The binder, an antibody Fv, covers a largely helical face of an ATP-cone domain-containing protein. Acidic side chains line one side of this surface, while lysines, a histidine and a tryptophan occupy the other. All structures and binding effects here are predictions from modelled interfaces, not measurements.

Target: MPKTVIKKDGRKEPFIKEKIVVSAVKSGASVEVARDIAEKIEEHPKDEIKTLWIRKQVSDELKLHNPDWLKRWYSYDKNVKRLHKYGY

Starting design: VH: QVQLQQSGAELVRPGTSVKVSCKASGYDFYFNYMEWIKQRPGQGLEWIGVIDPYEDYINYNEKFRVKATLTADKSSSTAYMQLSSLTSDDSAVYFCARWTDRYWGQGTLVTVSA VL: DIVMTQAAPSVPVTPGESVSISCRSSKSLEKEKGTNRLFWFLQRPGQSPQVLIYRASNRASGVPDRFSGSGSGTAFTLRISRVEAEDVGVYYCMQSLEGPYTFGSGTRLEIK

Structure prediction before any mutation:
């Protein structure tokens, strides 16, 4: 069960499932789909997980549901992560 | 299209080792864990363990921690399971499966025979 | 380890009818209220298992809506309405709450 997220630069933060939910909803997913994605990631067998792994799982799930959600996800990834903290 | 192609059937002798392969295609091998499952004829399914090919993390079912060794080759997108000190109890079909969505390979029959 | 029990080793059914397959766990599979870490798989003759249901009640992609999962805690049910010939096989439950993941012994669906 995840407890810690390892950021790209090696920093460690608490795992917060709701960050995944918020990120997915902002990409266009319904709350139900967003929670389904977050619960799948929470089933992860390791206590520490990489933010890159989380981002990959979210993007794959968004693509499966709606390619337009994936486009919005990449827009957030490109702009938001460069400028300030936002989810994972 | 996701595919998990396992190596062919093995007929091996007791006391030897065997290595089963699982070649992945159609997805990012680095970002998807691979698990292994044993099915003996007429019996249920037993979970062997999972490997993270990105960080070489492995979590074994304690029952199999000595019997099985899980590895992965990132350059060929192939996961491996080696079974050591084979006995008749190791005769089974062995499956690889992608952990995230439980997509299974076709299985590899291992027969241990004197 | 969590023990998964499927009390019925086989269930005969007439095509077009409905059937229920039961699974019980030795420990509650509820991670959080409403979230149960249980899978249902089908292994058709000569094939590898395929996932039908995840987290007790969610159908996997491509699975017909005549398959439904229900239950919580320690008792779970897979329902198959309007059974078809292609539904023949062995049905397994699996818990994913704690490692090692464990399976039920399977329930064979037989069409008469």
């Amino acid at each position: 069960m995840p407890k810690t997220v390892i950021k790209k630069d090696g920093r460690k933060e608490p795992f917060i499932k709701e960050k995944i939910v918020v990120s997915a909803v902002k990409s266009g997913a319904s709350v139900e789909v967003a929670r389904d994605i977050a619960e799948k990631i929470e089933e992860h067998p390791k206590d520490e997980i990489k933010t890159l792994w989380i981002r990959k799982q979210v993007s794959d799930e968004l693509k499966l549901h709606n390619p337009d959600w994936l486009k919005r996800w990449y827009s957030y990834d490109k702009n938001v992560k460069r400028l300030h903290k936002y989810g994972y | 299209q996701v595919q998990l192609q396992q190596s062919g059937a093995e007929l091996v002798r007791p006391g030897t080792s065997v290595k089963v392969s699982c070649k992945a295609s159609g997805y990012d091998f680095y970002f998807n864990y691979m698990e292994w499952i044993k099915q003996r004829p007429g019996q249920g399914l037993e979970w062997i363990g999972v490997i993270d090919p990105y960080e070489d993390y492995i979590n074994y079912n304690e029952k199999f921690r000595v019997k099985a060794t899980l590895t992965a080759d990132k350059s060929s997108s192939t996961a491996y399971m080696q079974l050591s000190s084979l006995t008749s109890d190791d005769s089974a079909v062995y499956f690889c499966a992608r952990w995230t969505d439980r997509y299974w390979g076709q299985g590899t029959l291992v027969t241990v025979s004197a | 380890d969590i023990v998964m029990t499927q009390a019925a080793p086989s269930v005969p059914v007439t095509p077009g009818e409905s059937v229920s397959i039961s699974c019980r766990s030795s420990k509650s599979l509820e991670k959080e209220k409403g979230t149960n870490r249980l899978f249902w798989f089908l292994q058709r003759p000569g094939q590898s298992p395929q996932v039908l249901i995840y987290r007790a009640s969610n159908r996997a992609s491509g699975v017909p809506d005549r398959f439904s999962g229900s239950g919580s805690g320690t008792a779970f049910t897979l329902r198959i309405s309007r059974v078809e010939a292609e539904d023949v096989g062995v049905y397994y439950c699996m818990q994913s709450l704690e490692g090692p993941y464990t399976f039920g012994s399977g329930t064979r669906l037989e069409i008469k």

HC and LC mark the binder's heavy and light chains, each numbered sequentially; unprefixed residues belong to the target. Each variant is compared with the baseline, the best design so far.

## HC 52 and 54

Does HC D52→A + HC Y54→F favour or disfavour binding? The prediction disfavours it. HC D52 forms a salt bridge with K46, while HC Y54 only grazes K50 and L52. The variant has no reliable pose, but losing the charge pair is a plausible cost.

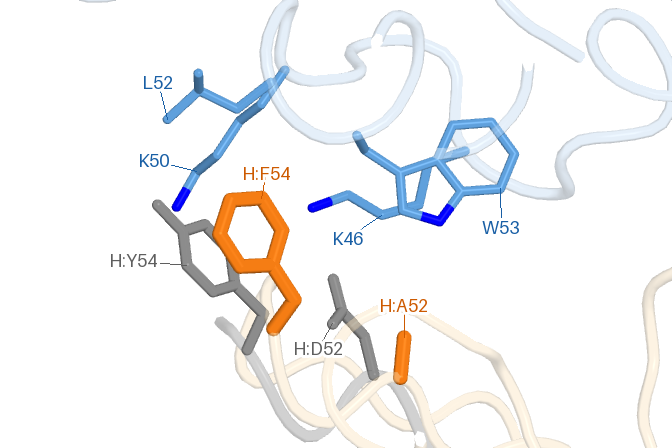
HC D52→A + HC Y54→F near K46, K50, L52 and W53, with old side chains gray, new ones orange and target residues blue. Dashes in these pictures mark polar contacts in a single prediction; the description keeps to bonds found in a majority of the models.

## HC 28 and 55

In what direction, if any, does HC D28→Y + HC E55→D move binding? Downward, in the model. HC D28 pairs with K56, and HC E55 with K46 and K50. One mutation removes a charge and the other shortens its reach; with no dependable pose, we cannot divide the blame.

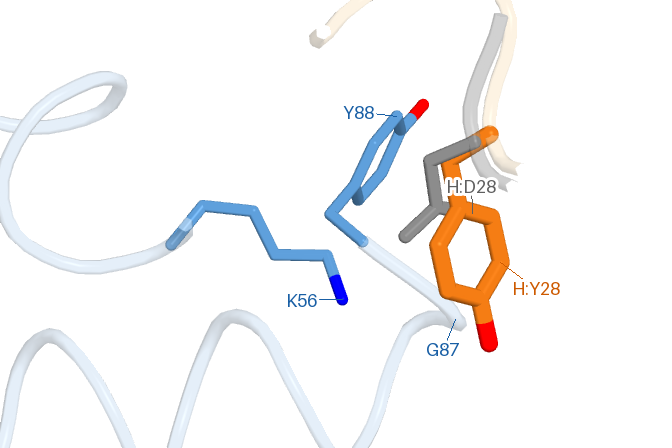
HC D28→Y beside K56, G87 and Y88.

## HC 54

Does HC Y54→F alone reduce affinity? No, predicted affinity seems steady. The tyrosine's faint contacts with K50 and L52 fade, and HC V50 settles against P45. The hydroxyl appears dispensable, which points to HC D52→A as the earlier liability.

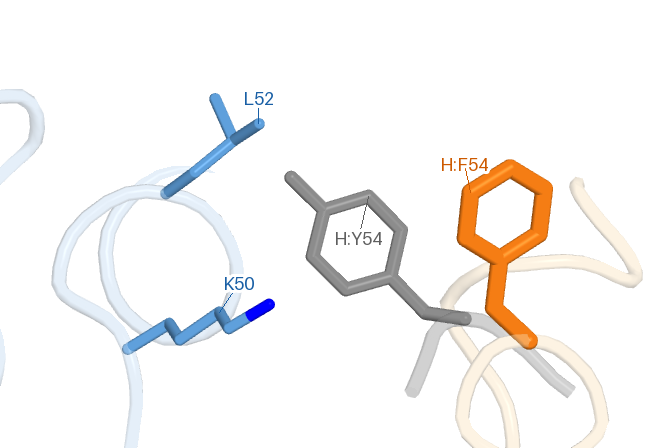
HC Y54→F beside K50 and L52.

## Two rings in CDR-H2

Consider HC D52→Y + HC Y54→F. Does it raise, lower or preserve binding? It is predicted to lower it, and no convincing pose emerges. Since the phenylalanine alone is tolerated, the likely trouble is replacing K46's acidic partner with a bulky, neutral ring.

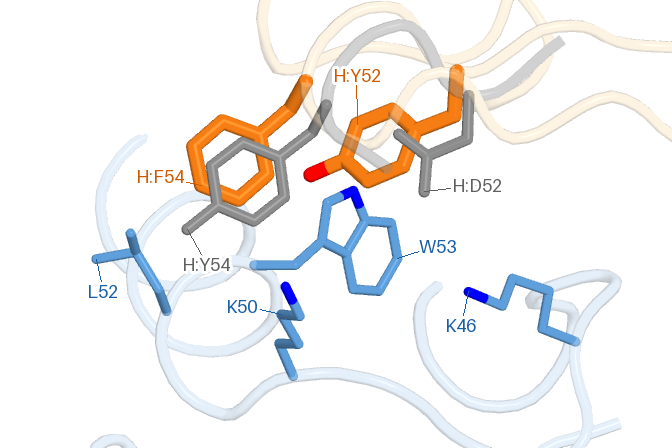
HC D52→Y + HC Y54→F near K46, K50, L52 and W53.

## HC 33

Is HC Y33→Q favourable for binding? It is computed to be unfavourable. The tyrosine hydrogen-bonds to H44 and rests against H44, P45 and W53. Glutamine yields no trustworthy pose; perhaps a flexible, polar chain suits this cluster of rings poorly.

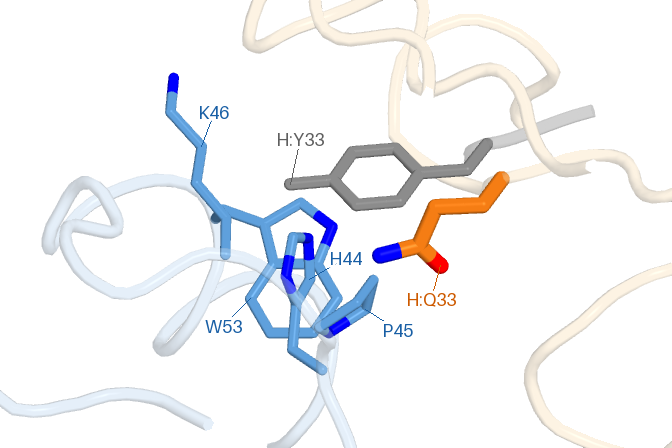
HC Y33→Q near H44, P45, K46 and W53.

## A tyrosine on each chain

Which way does HC Y33→R + LC Y54→F move binding? Downward, by prediction, with the pose uncertain. Arginine would bring positive charge near K46, while phenylalanine cannot keep LC Y54's hydrogen bond to D36. Either could be responsible.

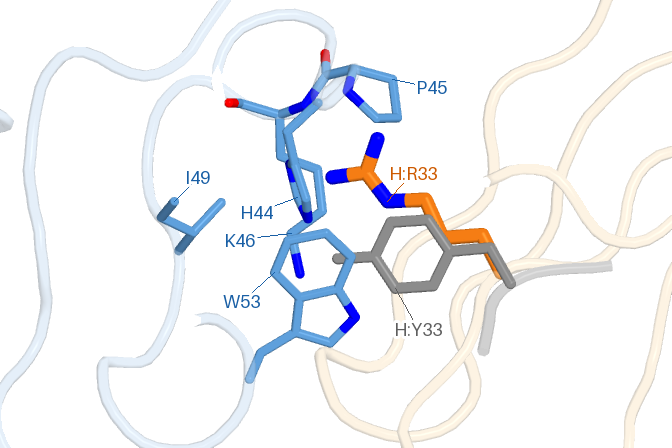
HC Y33→R, laid onto the earlier design's pose, near H44, P45, K46, I49 and W53.

## LC 31

Does LC K31→H reduce affinity? No, modelled affinity seems to increase. Lysine only leans on M1. Histidine keeps that contact and also packs against and hydrogen-bonds to E42, probably because its compact ring presents a well-placed donor. This variant becomes the baseline.

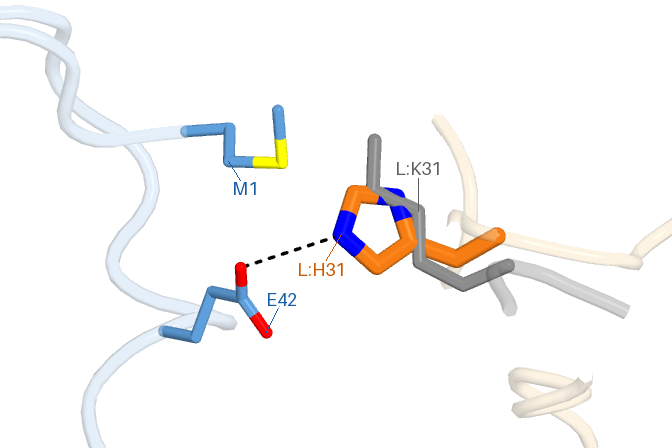
LC K31→H beside M1 and E42.

## HC 28

Take HC D28→Y by itself. Is binding raised, lowered or preserved? The model lowers it sharply and finds no reliable pose. Aspartate both packs against K56 and pairs with its charge, and a neutral ring apparently cannot stand in.

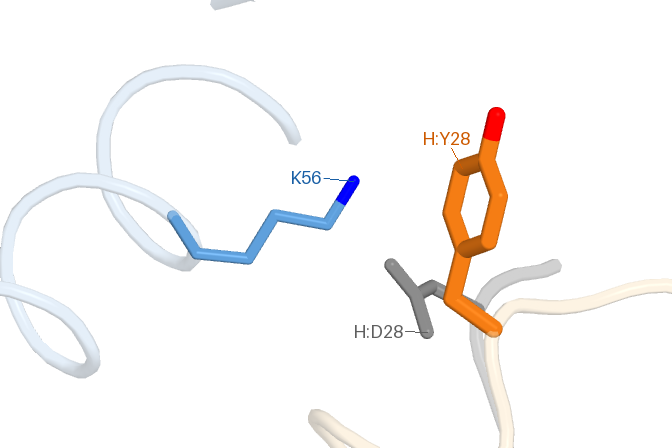
HC D28→Y beside K56.

## HC 52 and LC 58

Does HC D52→S + LC N58→L favour or disfavour binding? It is expected to disfavour it. Serine gives up the K46 salt bridge, and leucine replaces a polar residue that brushes D36. The lost charge fits earlier results, but without a settled pose or separate variants, the cause stays open.

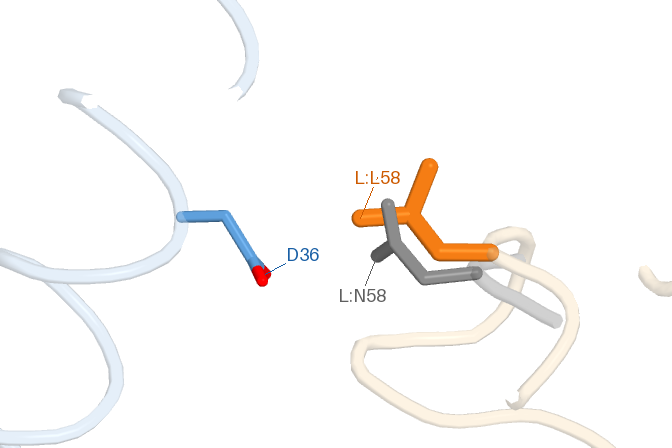
LC N58→L beside D36.

## Back to HC 33

Where does HC Y33→P send binding? Steeply upward, in the prediction. The tyrosine's hydrogen bond and packing give way to faint contact with H44 and W53. Yet HC D52 now hydrogen-bonds to H44, and HC Y54 packs against K50 and W53, although HC F31 loses its W53 packing and HC E55 its K50 salt bridge.

Small, rigid proline may let the neighbouring loop settle against the target in a way that glutamine and arginine do not. It joins the baseline.

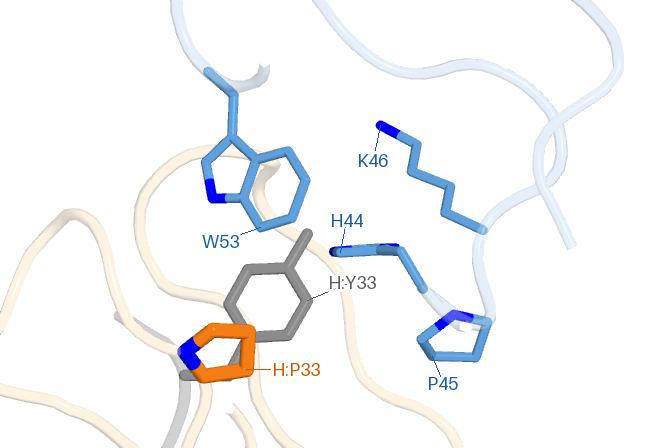
HC Y33→P near H44, P45, K46 and W53.

## HC 55 and LC 54

Does HC E55→W + LC Y54→N reduce affinity? Yes, predicted affinity falls heavily, and no credible pose remains. HC E55 pairs with K46, packs against I49 and K50, and makes backbone hydrogen bonds; LC Y54 packs and hydrogen-bonds at D36. Tryptophan removes a charge and asparagine a ring, so either site could explain the drop.

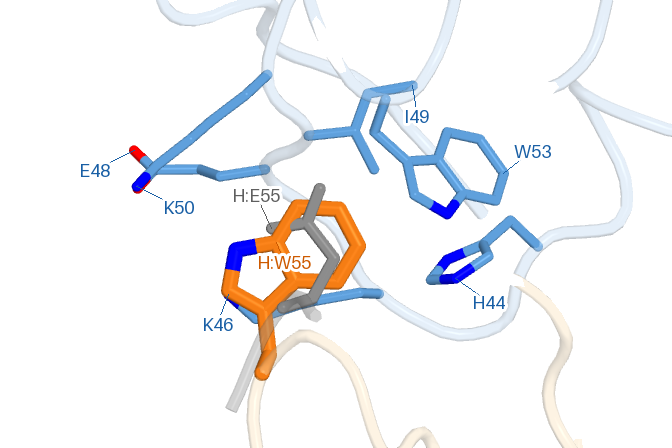
HC E55→W near H44, K46, E48, I49, K50 and W53.

## LC 55

Consider LC R55→H. Does it raise, lower or preserve binding? It lowers computed binding greatly. Arginine forms salt bridges with D36 and E43 and hydrogen-bonds to the D36 backbone. Histidine keeps the E39 packing and hydrogen-bonds to E43, but loses D36.

Even new contacts from HC R102 to E43 and LC T35 to E39 do not compensate. This acidic patch seems to need arginine's reach and charge.

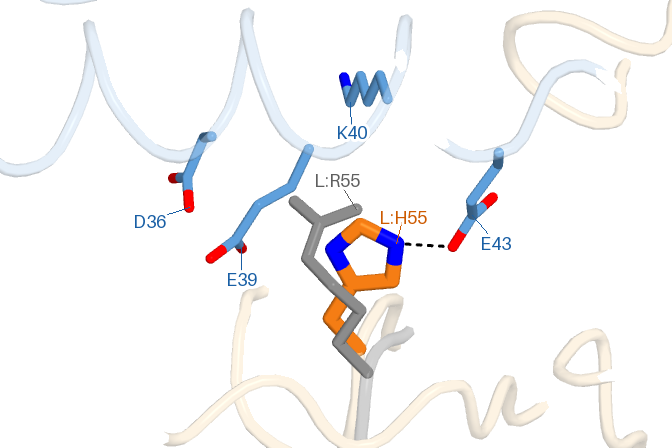
LC R55→H near D36, E39, K40 and E43.

## HC 31

Is binding favoured by HC F31→L? It is strongly disfavoured in the model, leaving no dependable pose. Phenylalanine lies against K56 and takes part in backbone hydrogen bonds with W53 and Q57. Leucine could in principle keep those bonds, so the flat ring may be what holds the loop in place.

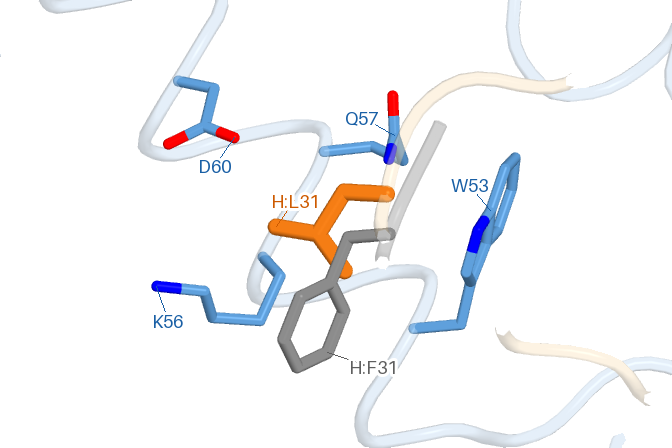
HC F31→L near W53, K56, Q57 and D60.

## HC 100 and LC 35

In what direction does HC T100→H + LC T35→V move binding? Upward, as modelled. Both threonines scarcely reach the target. Histidine now packs against and hydrogen-bonds to E43, valine rests on E39, and HC W99 trades P45 for K40. Either new side chain could drive the gain, and both are carried forward.

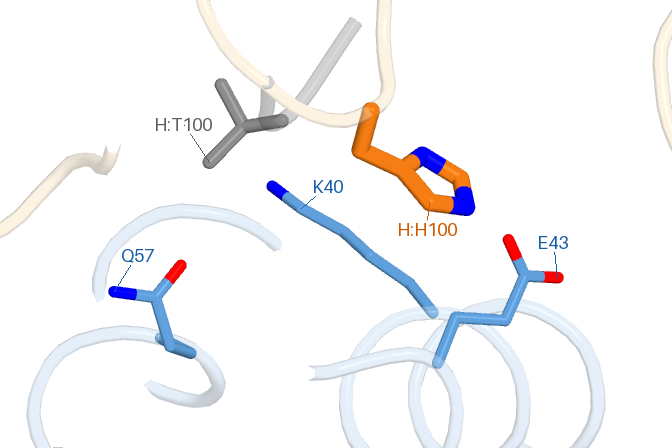
HC T100→H near K40, E43 and Q57.

## Back to HC 52 and 54

Does HC D52→A + HC Y54→F reduce affinity on this baseline? No, predicted affinity seems steady. Alanine loses the hydrogen bond to H44, while phenylalanine keeps K50 and W53 and adds L52. HC F31 also regains its W53 packing.

This pair was costly earlier, but HC D52 no longer pairs with K46, which may make it easier to spare. The baseline stays unchanged.

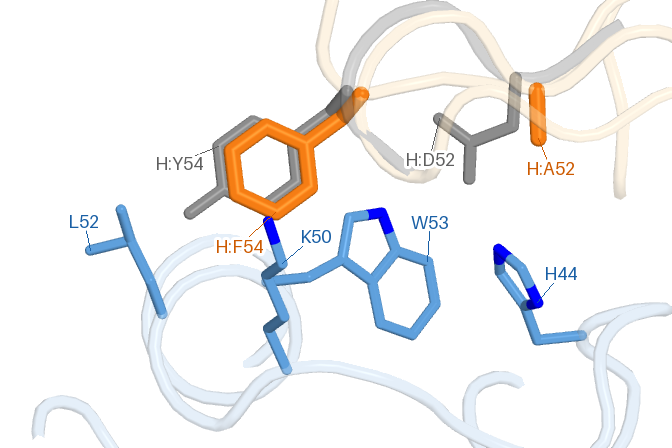
HC D52→A + HC Y54→F near H44, K50, L52 and W53.

## LC 29 and 99

Now take LC L29→V + LC G99→Q. Is binding raised, lowered or preserved? It is predicted to be preserved. Neither original residue holds a steady contact; valine adds none and glutamine only skims P45. Small gains at HC Y54 and HC E55 make no clear difference, and the mutations are not kept.

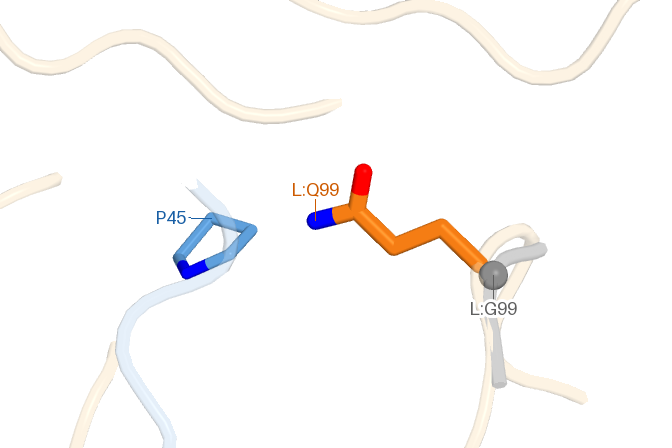
LC G99→Q beside P45.

## What the target asks of a binder

The best design carries HC Y33→P + HC T100→H + LC K31→H + LC T35→V. It has a confidently modelled interface and is predicted to bind far better than the starting design.

Final design: VH: QVQLQQSGAELVRPGTSVKVSCKASGYDFYFNPMEWIKQRPGQGLEWIGVIDPYEDYINYNEKFRVKATLTADKSSSTAYMQLSSLTSDDSAVYFCARWHDRYWGQGTLVTVSA VL: DIVMTQAAPSVPVTPGESVSISCRSSKSLEHEKGVNRLFWFLQRPGQSPQVLIYRASNRASGVPDRFSGSGSGTAFTLRISRVEAEDVGVYYCMQSLEGPYTFGSGTRLEIK

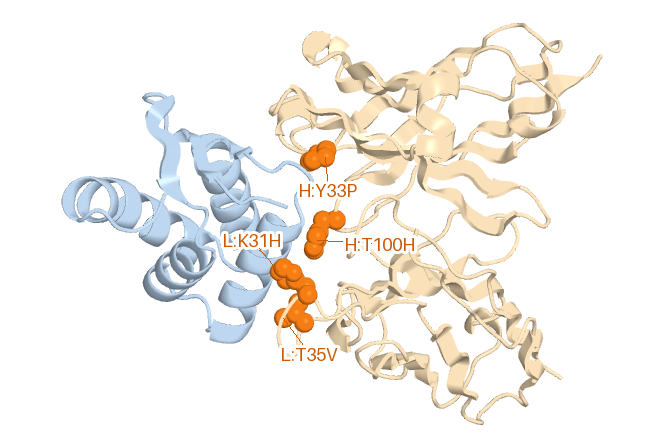
The final complex, with the target pale blue, the binder pale orange and side chains that differ from the start shown as orange spheres.

On the lysine-rich side, the predictions favour an acid at HC 28 for K56, an aromatic ring at HC 31, and proline at HC 33. HC E55 pairs with K46 and HC W99 packs between K40 and W53, though neither is tested alone. HC 54 accepts either tyrosine or phenylalanine.

On the acidic side, they favour arginine at LC 55, spanning D36 and E43, and histidine at LC 31 for E42. Histidine at HC 100 and valine at LC 35 are supported as a pair, and LC Y54 keeps its hydrogen bond to D36.

The predictions argue against long polar side chains at HC 33, trading the ring at HC 31 for leucine, and removing the charge at HC 28 or LC 55. They also favour keeping HC D52 for as long as it pairs with K46.